Designing a minibinder against a DsrE family protein

A surface that mixes oily side chains with charged groups poses a chemical problem: a binder must cover the former without stripping water from the latter and leaving them unpaired. The target here, a DsrE family protein from Xanthomonadales, has such a surface, and the binder is a 93-residue miniprotein. All structures and binding effects described here are computed predictions, not laboratory measurements.

Target sequence: MIMRVSVMVLGAPAESSASRLALAVLEAAWAAGAELDTVFLYHKGTYAALNRARQNDEWRRWSQLASAAGLRCVVCRTAWLSQMGAAATEIVPPFRLGGLADWLGACERSDRVLRFGSLS

Starting binder: MKKKKEKKELEKVALSIAALVMLEDFDKKEVKKYKKRILKKVKDKKKFIRFFKAIKKTYEKNGGISKKEVFELAKKEGITKKEFKKIYKVLKQ

Co-folded model of the target and the binder:
Amino acid sequence: MIMRVSVMVLGAPAESSASRLALAVLEAAWAAGAELDTVFLYHKGTYAALNRARQNDEWRRWSQLASAAGLRCVVCRTAWLSQMGAAATEIVPPFRLGGLADWLGACERSDRVLRFGSLS
Amino acid sequence: MKKKKEKKELEKVALSIAALVMLEDFDKKEVKKYKKRILKKVKDKKKFIRFFKAIKKTYEKNGGISKKEVFELAKKEGITKKEFKKIYKVLKQ
Repeated sequence: MIMRVSVMVLGAPAESSASRLALAVLEAAWAAGAELDTVFLYHKGTYAALNRARQNDEWRRWSQLASAAGLRCVVCRTAWLSQMGAAATEIVPPFRLGGLADWLGACERSDRVLRFGSLS
Repeated sequence: MKKKKEKKELEKVALSIAALVMLEDFDKKEVKKYKKRILKKVKDKKKFIRFFKAIKKTYEKNGGISKKEVFELAKKEGITKKEFKKIYKVLKQ
């Protein structure tokens, strides 16, 4: 059965394994024939979209899923502002700002949604 | 055949409801608006509150949730097809 999957990432790369696990699961799912819809960075997960030097292997993997699998890479605007304040200029492609409507759309198009990370 | 089409329609909207629940702890103001709109359109508010809690519990236990699981939870709580469509309309506004 072919499934369409979206994921939410809640934990910062430096503080948890959430983004690494999300990448591994999405890569494996896509290799197994699943369709990928959206990764939605929320809470501290928004740190994955920073364009600083800590963005290395994981940034390339997100970029490849975006280009090759069509994965929509969305950073929640309210979460970004909460974590970073007014300085929203450091978001790196393929990530873009979005909101509740983007997550609702992702879930509407998907058969399953996964959440990586926990509230802290 | 009629039951299969109704199930497919309900499953189609199911994850949109779960999407709202997943954001509750982080975007409380916006989620609260949608929940208020939903609860104003239904008579049995307690079953919808239980339904939302069941979605959250399932999602937290399993690390995710499918549209089929949300649909089955709705059936268990007695959420009718009509009520399910009302929730969807609120989410699409």

At the start, the binder's first helix lies across the target's Met8, Leu10, Tyr42, Leu100, Trp103, Leu104, Cys107 and Val113. Binder residues 63 to 67 pair, backbone to backbone, with the target's Asp111, Val113 and Arg115, while the binder's fifth helix reaches the target's Glu108. Each round mutates the parent, the best binder so far.

Round 1 puts arginine in place of Phe26, serine in place of Tyr34 and valine in place of Lys92, and the modelled interface deteriorates. Phe26, in the first helix, covers the target's Leu10, Tyr42 and Leu119, whereas arginine finds no stable partner. Serine only grazes the target's Leu100, and valine gives up a salt bridge to its Glu108. Any of these losses could be responsible.

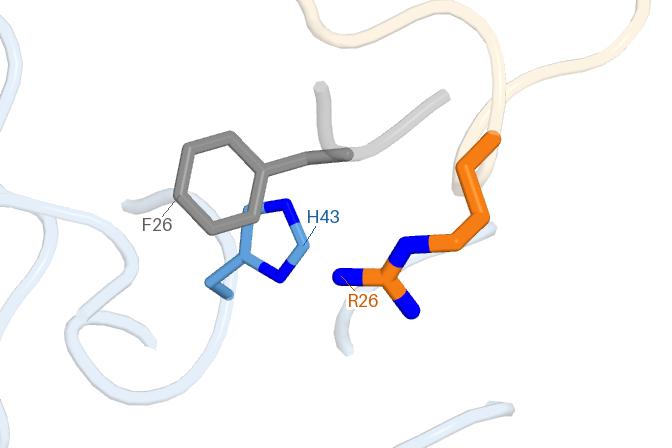
Arginine in place of Phe26 near the target's His43, with the old side chain overlaid in gray, the new one in orange and the target in blue. The close-ups each come from a single predicted structure, whose polar contacts are dashed; a bond that most other predictions lack is treated as absent in the text.

Round 2 tries methionine in place of Leu15, in the first helix, and computed binding goes up. Leucine touches the target's Cys107, Ser110, Asp111, Arg112 and Val113; methionine keeps only the nonpolar Cys107 and Val113. Its flexible, unbranched chain may fit without crowding the polar residues. This design becomes the parent.

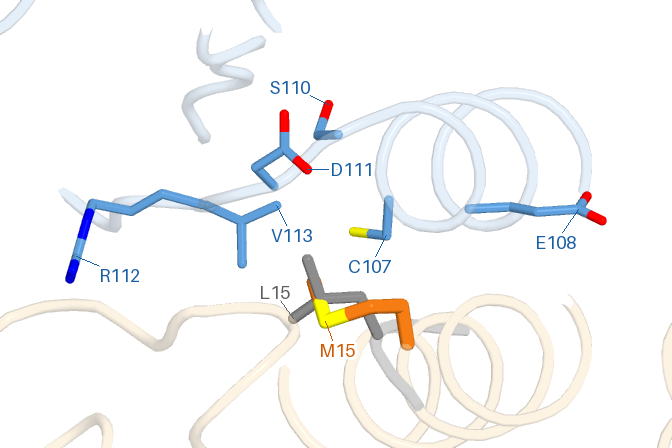
Methionine in place of Leu15, with the target's Cys107, Asp111 and Val113.

In round 3, glycine in place of Ala19 and isoleucine in place of Phe26 are favored by the calculation. Glycine sheds contacts with the target's Leu104 and Cys107 but retains a backbone hydrogen bond to Trp103, and isoleucine still covers Leu10, Tyr42 and Leu119. The binder's Met22 and Asp25 gain a hydrogen bond and a salt bridge, respectively, to the target's Arg115. Smaller side chains perhaps let the helix settle closer. Both mutations are carried forward, their separate contributions unknown.

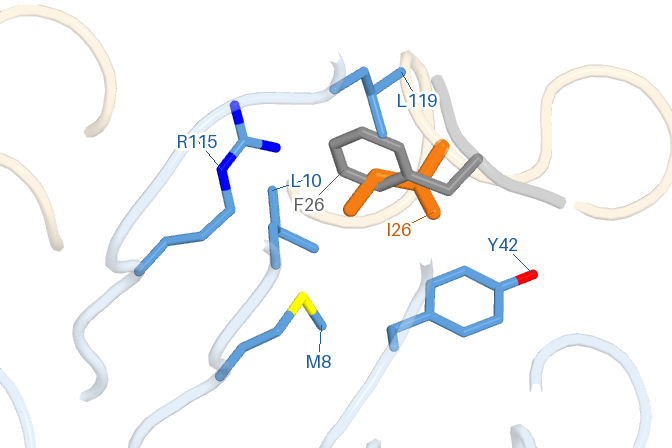
Isoleucine in place of Phe26, with the target's Leu10, Tyr42 and Leu119.

Round 4 combines valine in place of Asp27, tyrosine in place of Gly63 and asparagine in place of Lys67, and predicted affinity falls. Backbone pairing survives, but valine, in the loop after the first helix, trades a hydrogen bond to the target's Tyr42 for contact with Leu100. Asparagine reduces the salt bridge with the target's Asp111 to a neutral hydrogen bond, another plausible cost.

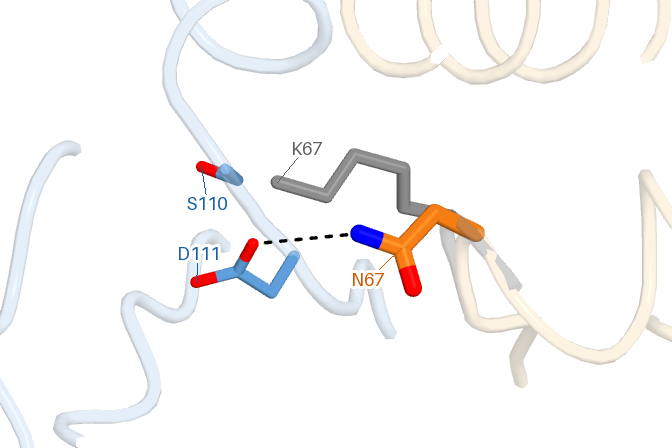
Asparagine in place of Lys67, with the target's Ser110 and Asp111.

With histidine in place of Lys12 and tyrosine in place of Gly64, round 5 is expected to be a much weaker binder. Histidine touches the target's Glu108 as lysine does. Tyrosine, on the binder's strand, adds packing against the target's Arg112 and Leu114, but neighboring Gly63 loses its backbone bond to Arg115. The ring may pry the strands apart.

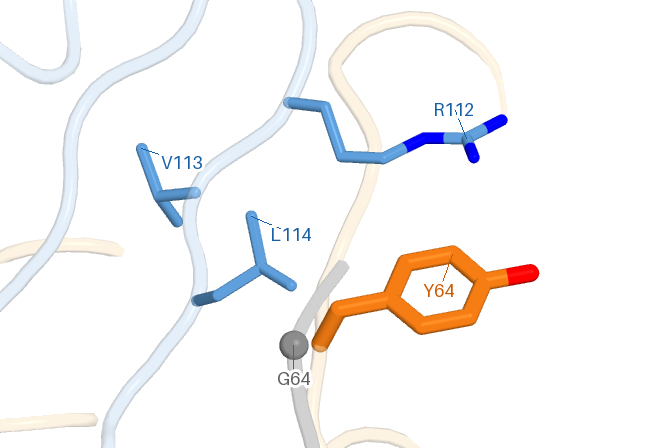
Tyrosine in place of Gly64, with the target's Arg112, Val113 and Leu114.

Round 6 introduces alanine in place of Ile26, glutamine in place of Gly64 and methionine in place of Lys67, and computed binding drops steeply. Alanine cannot reach the target's Leu10 or Leu119, and methionine cannot form a salt bridge with Asp111. Glutamine's new hydrogen bond to the target's Arg112 evidently does not compensate.

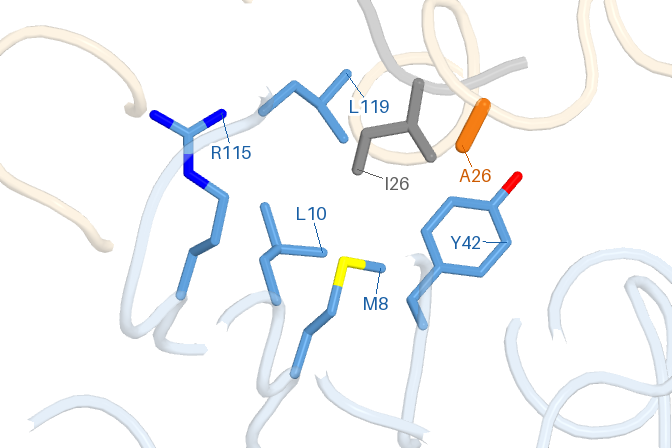
Alanine in place of Ile26, with the target's Leu10, Tyr42 and Leu119.

Round 7, with tyrosine in place of Met22 and glutamate in place of Ile26, is disfavored by the calculation. Tyrosine, in the first helix, reaches the target's Met8 but loses Val113 and the hydrogen bond to Arg115, and the binder's Asp25 loses its salt bridge. Glutamate keeps only the target's Tyr42, as might be expected of a charge offered to an oily patch.

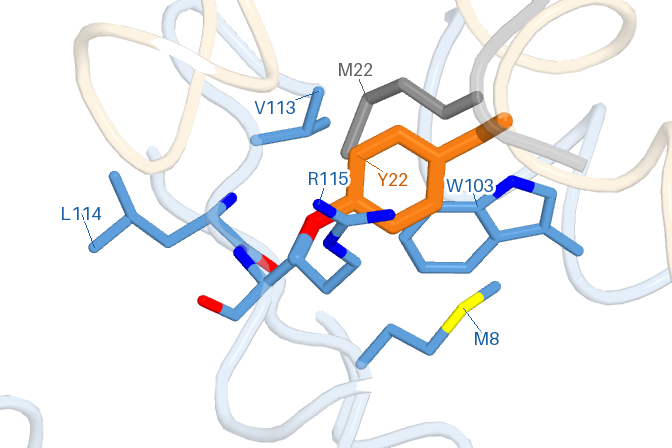
Tyrosine in place of Met22, with the target's Met8, Trp103, Val113 and Arg115.

Round 8 has proline in place of Gly19 and glutamine in place of Tyr59, and the modelled interface deteriorates badly. Proline packs against the target's Trp103, Leu104 and Cys107 but loses the hydrogen bond to Trp103. Lacking an amide hydrogen, it may also distort the helix. Glutamine, in the third helix, forfeits only a faint contact with the target's Arg115, making proline the likelier cause.

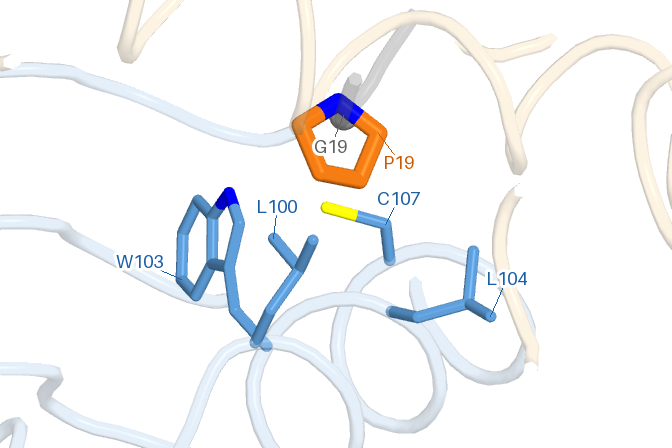
Proline in place of Gly19, with the target's Trp103, Leu104 and Cys107.

In round 9, arginine in place of Met15 makes predicted affinity fall sharply. Methionine rests on the target's Val113, whereas the mutant has no reliably predicted binding pose. Burying a large charged group at this nonpolar spot is probably too costly.

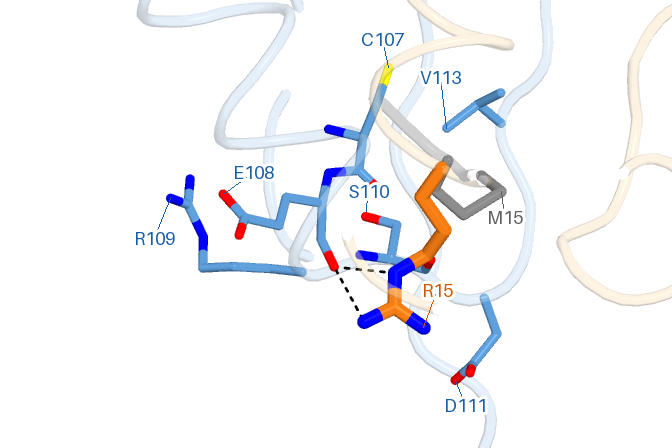
Arginine in place of Met15, with the target's Cys107, Asp111 and Val113.

Round 10 uses methionine in place of Ile26, glutamate in place of Lys67 and valine in place of Leu91, and computed binding goes down. Methionine preserves the nonpolar contacts and adds the target's Met8, while valine, in the fifth helix, loses a marginal contact with Leu104. Glutamate replaces attraction to the target's Asp111 with repulsion, the most obvious liability.

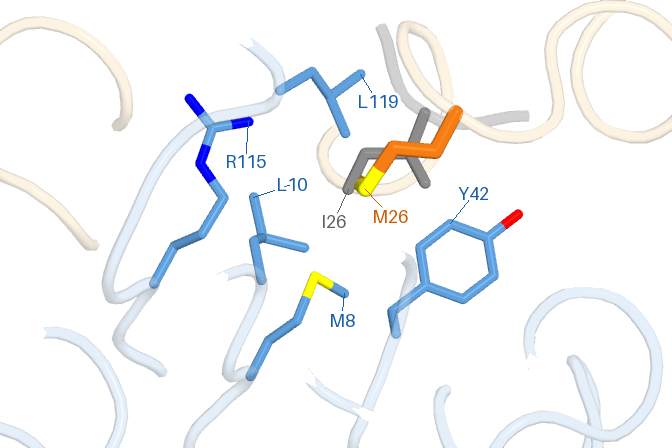
Methionine in place of Ile26, with the target's Met8, Leu10, Tyr42 and Leu119.

Round 11 tests glutamine in place of Ser66, and predicted affinity holds steady. Both polar side chains lie against the target's Arg112 from the binder's strand, and the extra length adds no new partner. The parent is retained.

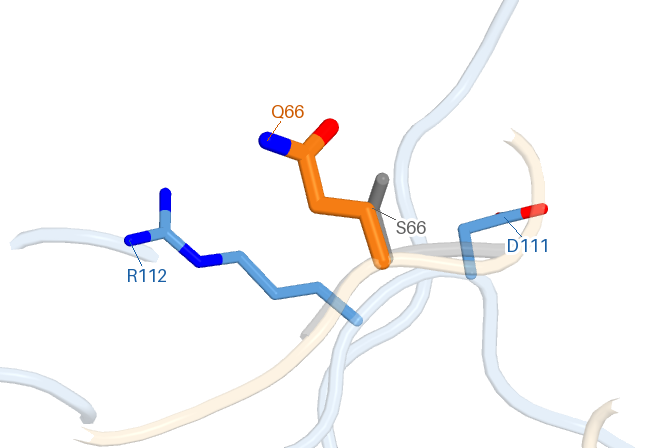
Glutamine in place of Ser66, with the target's Asp111 and Arg112.

Phenylalanine in place of Met15 and isoleucine in place of Leu20 give round 12 a weaker expected binder. Isoleucine, also in the first helix, firms up contact with the target's Leu104. Phenylalanine spreads from the target's Val113 onto Cys107, Ser110, Asp111 and Arg112, much as the original leucine does. More contact need not help, perhaps because it shields polar groups from water.

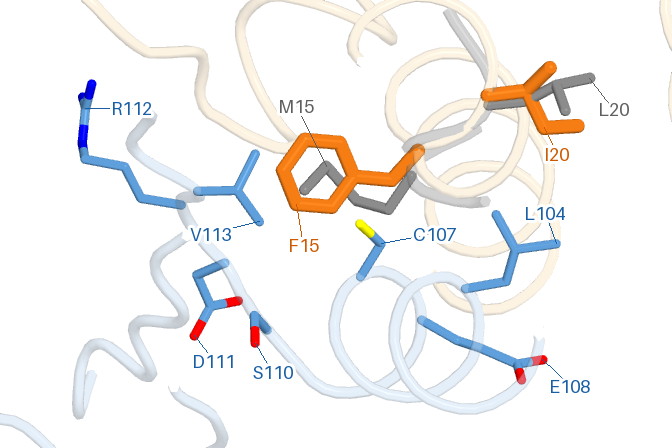
Phenylalanine in place of Met15 and isoleucine in place of Leu20, with the target's Leu104, Cys107, Asp111 and Val113.

Round 13 brings leucine in place of Tyr34, arginine in place of Lys67 and isoleucine in place of Tyr88, with little change in computed binding. Arginine keeps the salt bridge to the target's Asp111 and adds hydrogen bonds to the backbone of Glu108 and Ser110. These may offset leucine's looser contact with the target's Leu100 and the loss of Tyr88's hydrogen bond to Glu108. None is adopted.

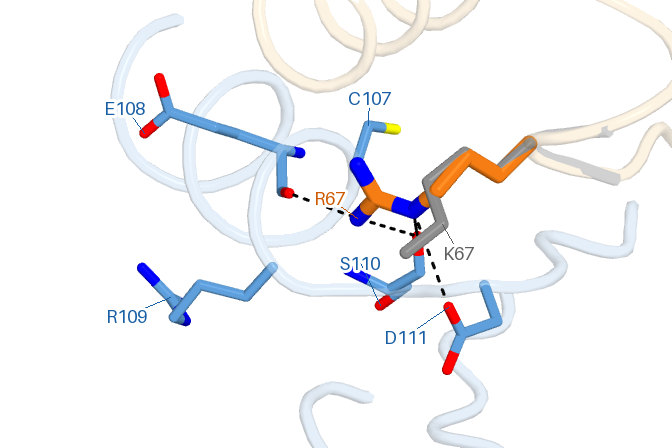
Arginine in place of Lys67, with the target's Glu108, Ser110 and Asp111.

The calculation is indifferent to round 14, methionine in place of Leu23. Both side chains reach from the first helix to the target's Met8, Leu100 and Trp103, and methionine exchanges Tyr42 for Phe40, apparently an even trade. Leucine stays.

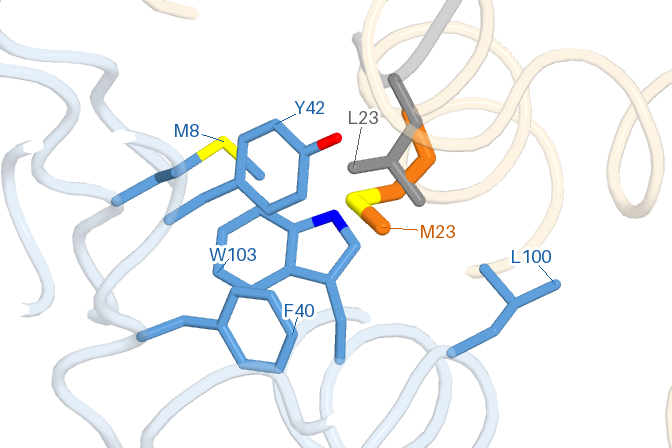
Methionine in place of Leu23, with the target's Met8, Phe40, Tyr42 and Trp103.

Round 15 places arginine in place of Ser16, alanine in place of Leu23 and valine in place of Ile65, and the modelled interface improves. Arginine, in the first helix, turns a hydrogen bond with the target's Glu108 into a salt bridge and also lies against Leu104. Alanine keeps only the target's Tyr42, but the binder's Ile26 now reaches Met8 and its Met22 reaches Leu114. Valine preserves the strand pairing with Val113. Either the charge pair or the repacking could explain the gain, and all three mutations enter the parent.

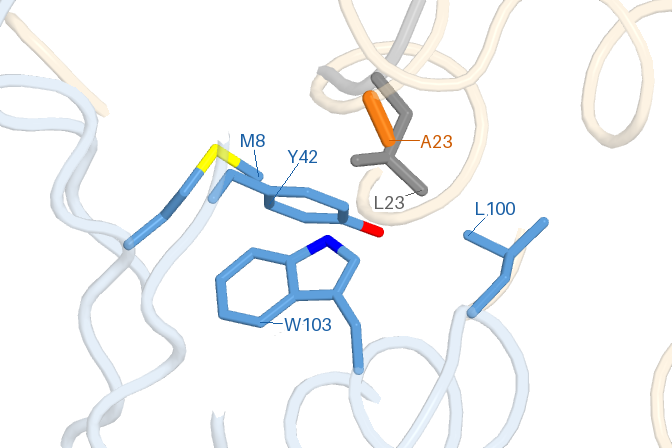
Alanine in place of Leu23, with the target's Met8, Tyr42, Leu100 and Trp103.

In round 16, asparagine in place of Asp27 and glutamate in place of Gln93 leave predicted affinity about level. Asparagine hydrogen bonds to the target's Tyr42, which aspartate merely touches in this parent, and the terminal position 93 stays out of contact. The parent stands.

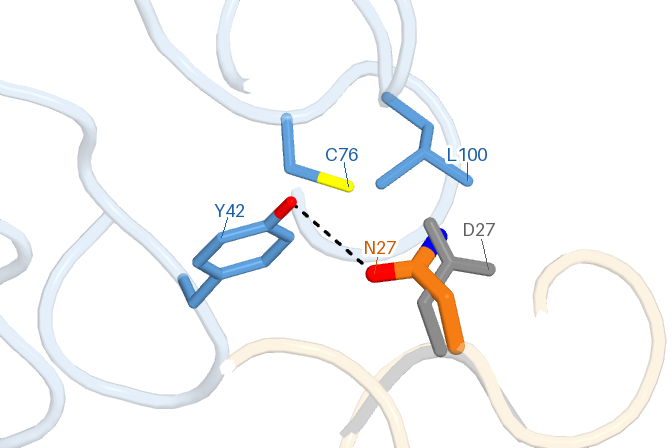
Asparagine in place of Asp27, with the target's Tyr42 and Leu100.

Round 17 carries leucine in place of Lys2, leucine in place of Ile26 and lysine in place of Tyr34, and computed binding hardly moves. Position 2 makes no lasting contact. Leu26 covers the same target residues as isoleucine, and lysine still reaches the target's Leu100, presumably through its hydrocarbon stem. The mutations are not kept.

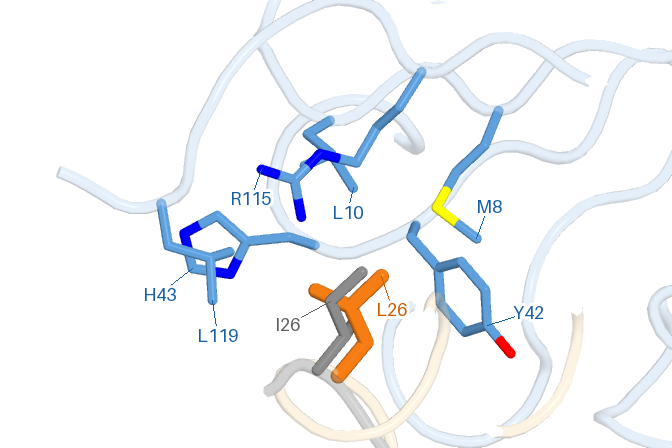
Leucine in place of Ile26, with the target's Met8, Leu10, Tyr42 and Leu119.

With histidine in place of Tyr59, threonine in place of Ser66 and tryptophan in place of Tyr88, round 18 is expected to bind about as well as the parent, which remains. Histidine loses a hydrogen bond to the target's Arg115, while threonine and tryptophan pack more closely on Arg112 and Glu108, respectively. The effects may cancel.

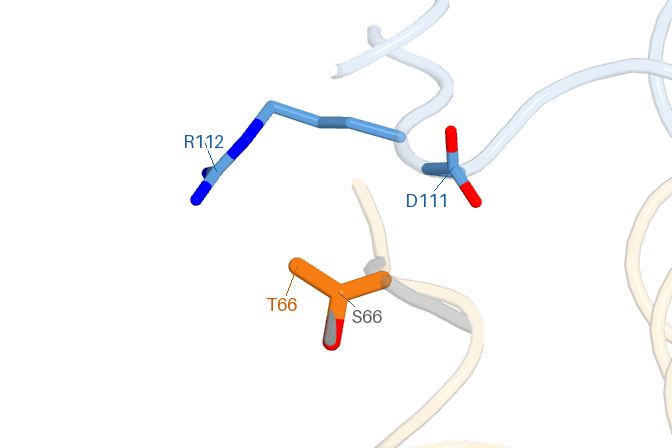
Threonine in place of Ser66, with the target's Asp111 and Arg112.

Round 19 has glutamate in place of Asp25, isoleucine in place of Val31 and asparagine in place of Tyr34, and predicted affinity falls. Glutamate keeps the salt bridge to the target's Arg115 but loses Leu119. In the second helix, isoleucine gains contact with the target's Leu100 as asparagine abandons it. The binder's Met22 also slips off Leu114 and Arg115, so the cause is unclear.

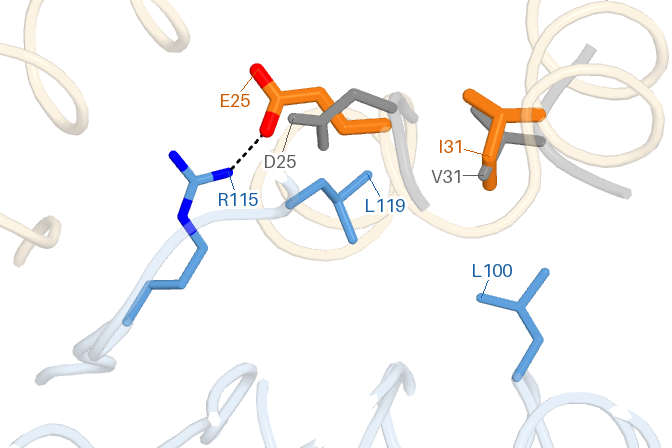
Glutamate in place of Asp25 and isoleucine in place of Val31, with the target's Leu100, Arg115 and Leu119.

The best design is therefore that of round 15, which differs from the start at Met15, Arg16, Gly19, Ala23, Ile26 and Val65. Its interface is modelled with confidence, and it is expected to be a far stronger binder than the starting design.

Final binder: MKKKKEKKELEKVAMRIAGLVMAEDIDKKEVKKYKKRILKKVKDKKKFIRFFKAIKKTYEKNGGVSKKEVFELAKKEGITKKEFKKIYKVLKQ

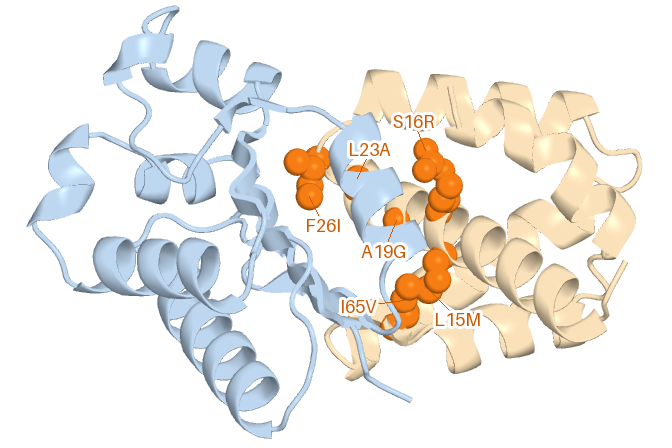
The final complex, with the target in pale blue, the binder in pale orange and the side chains that differ from the start as orange spheres.

The predictions favor a first helix with modestly sized nonpolar side chains: methionine at 15 against the target's Val113, methionine at 22 against Trp103, and isoleucine or leucine at 26 over Met8, Leu10, Tyr42 and Leu119. Glycine at 19 and alanine at 23 fit this arrangement, as does a side chain at 34 long enough to reach the target's Leu100. They also favor intact backbone pairing through binder positions 63 to 67 and complementary charges: Arg16 and Lys92 for the target's Glu108, Asp25 for its Arg115, and lysine or arginine at 67 for its Asp111.

The calculation disfavors designs with arginine or phenylalanine at 15, proline at 19, a charged or tiny residue at 26, a large side chain at 64, or no positive charge at 67. Of these, only arginine at 15 is tested alone, so the others are inferences from combined mutations.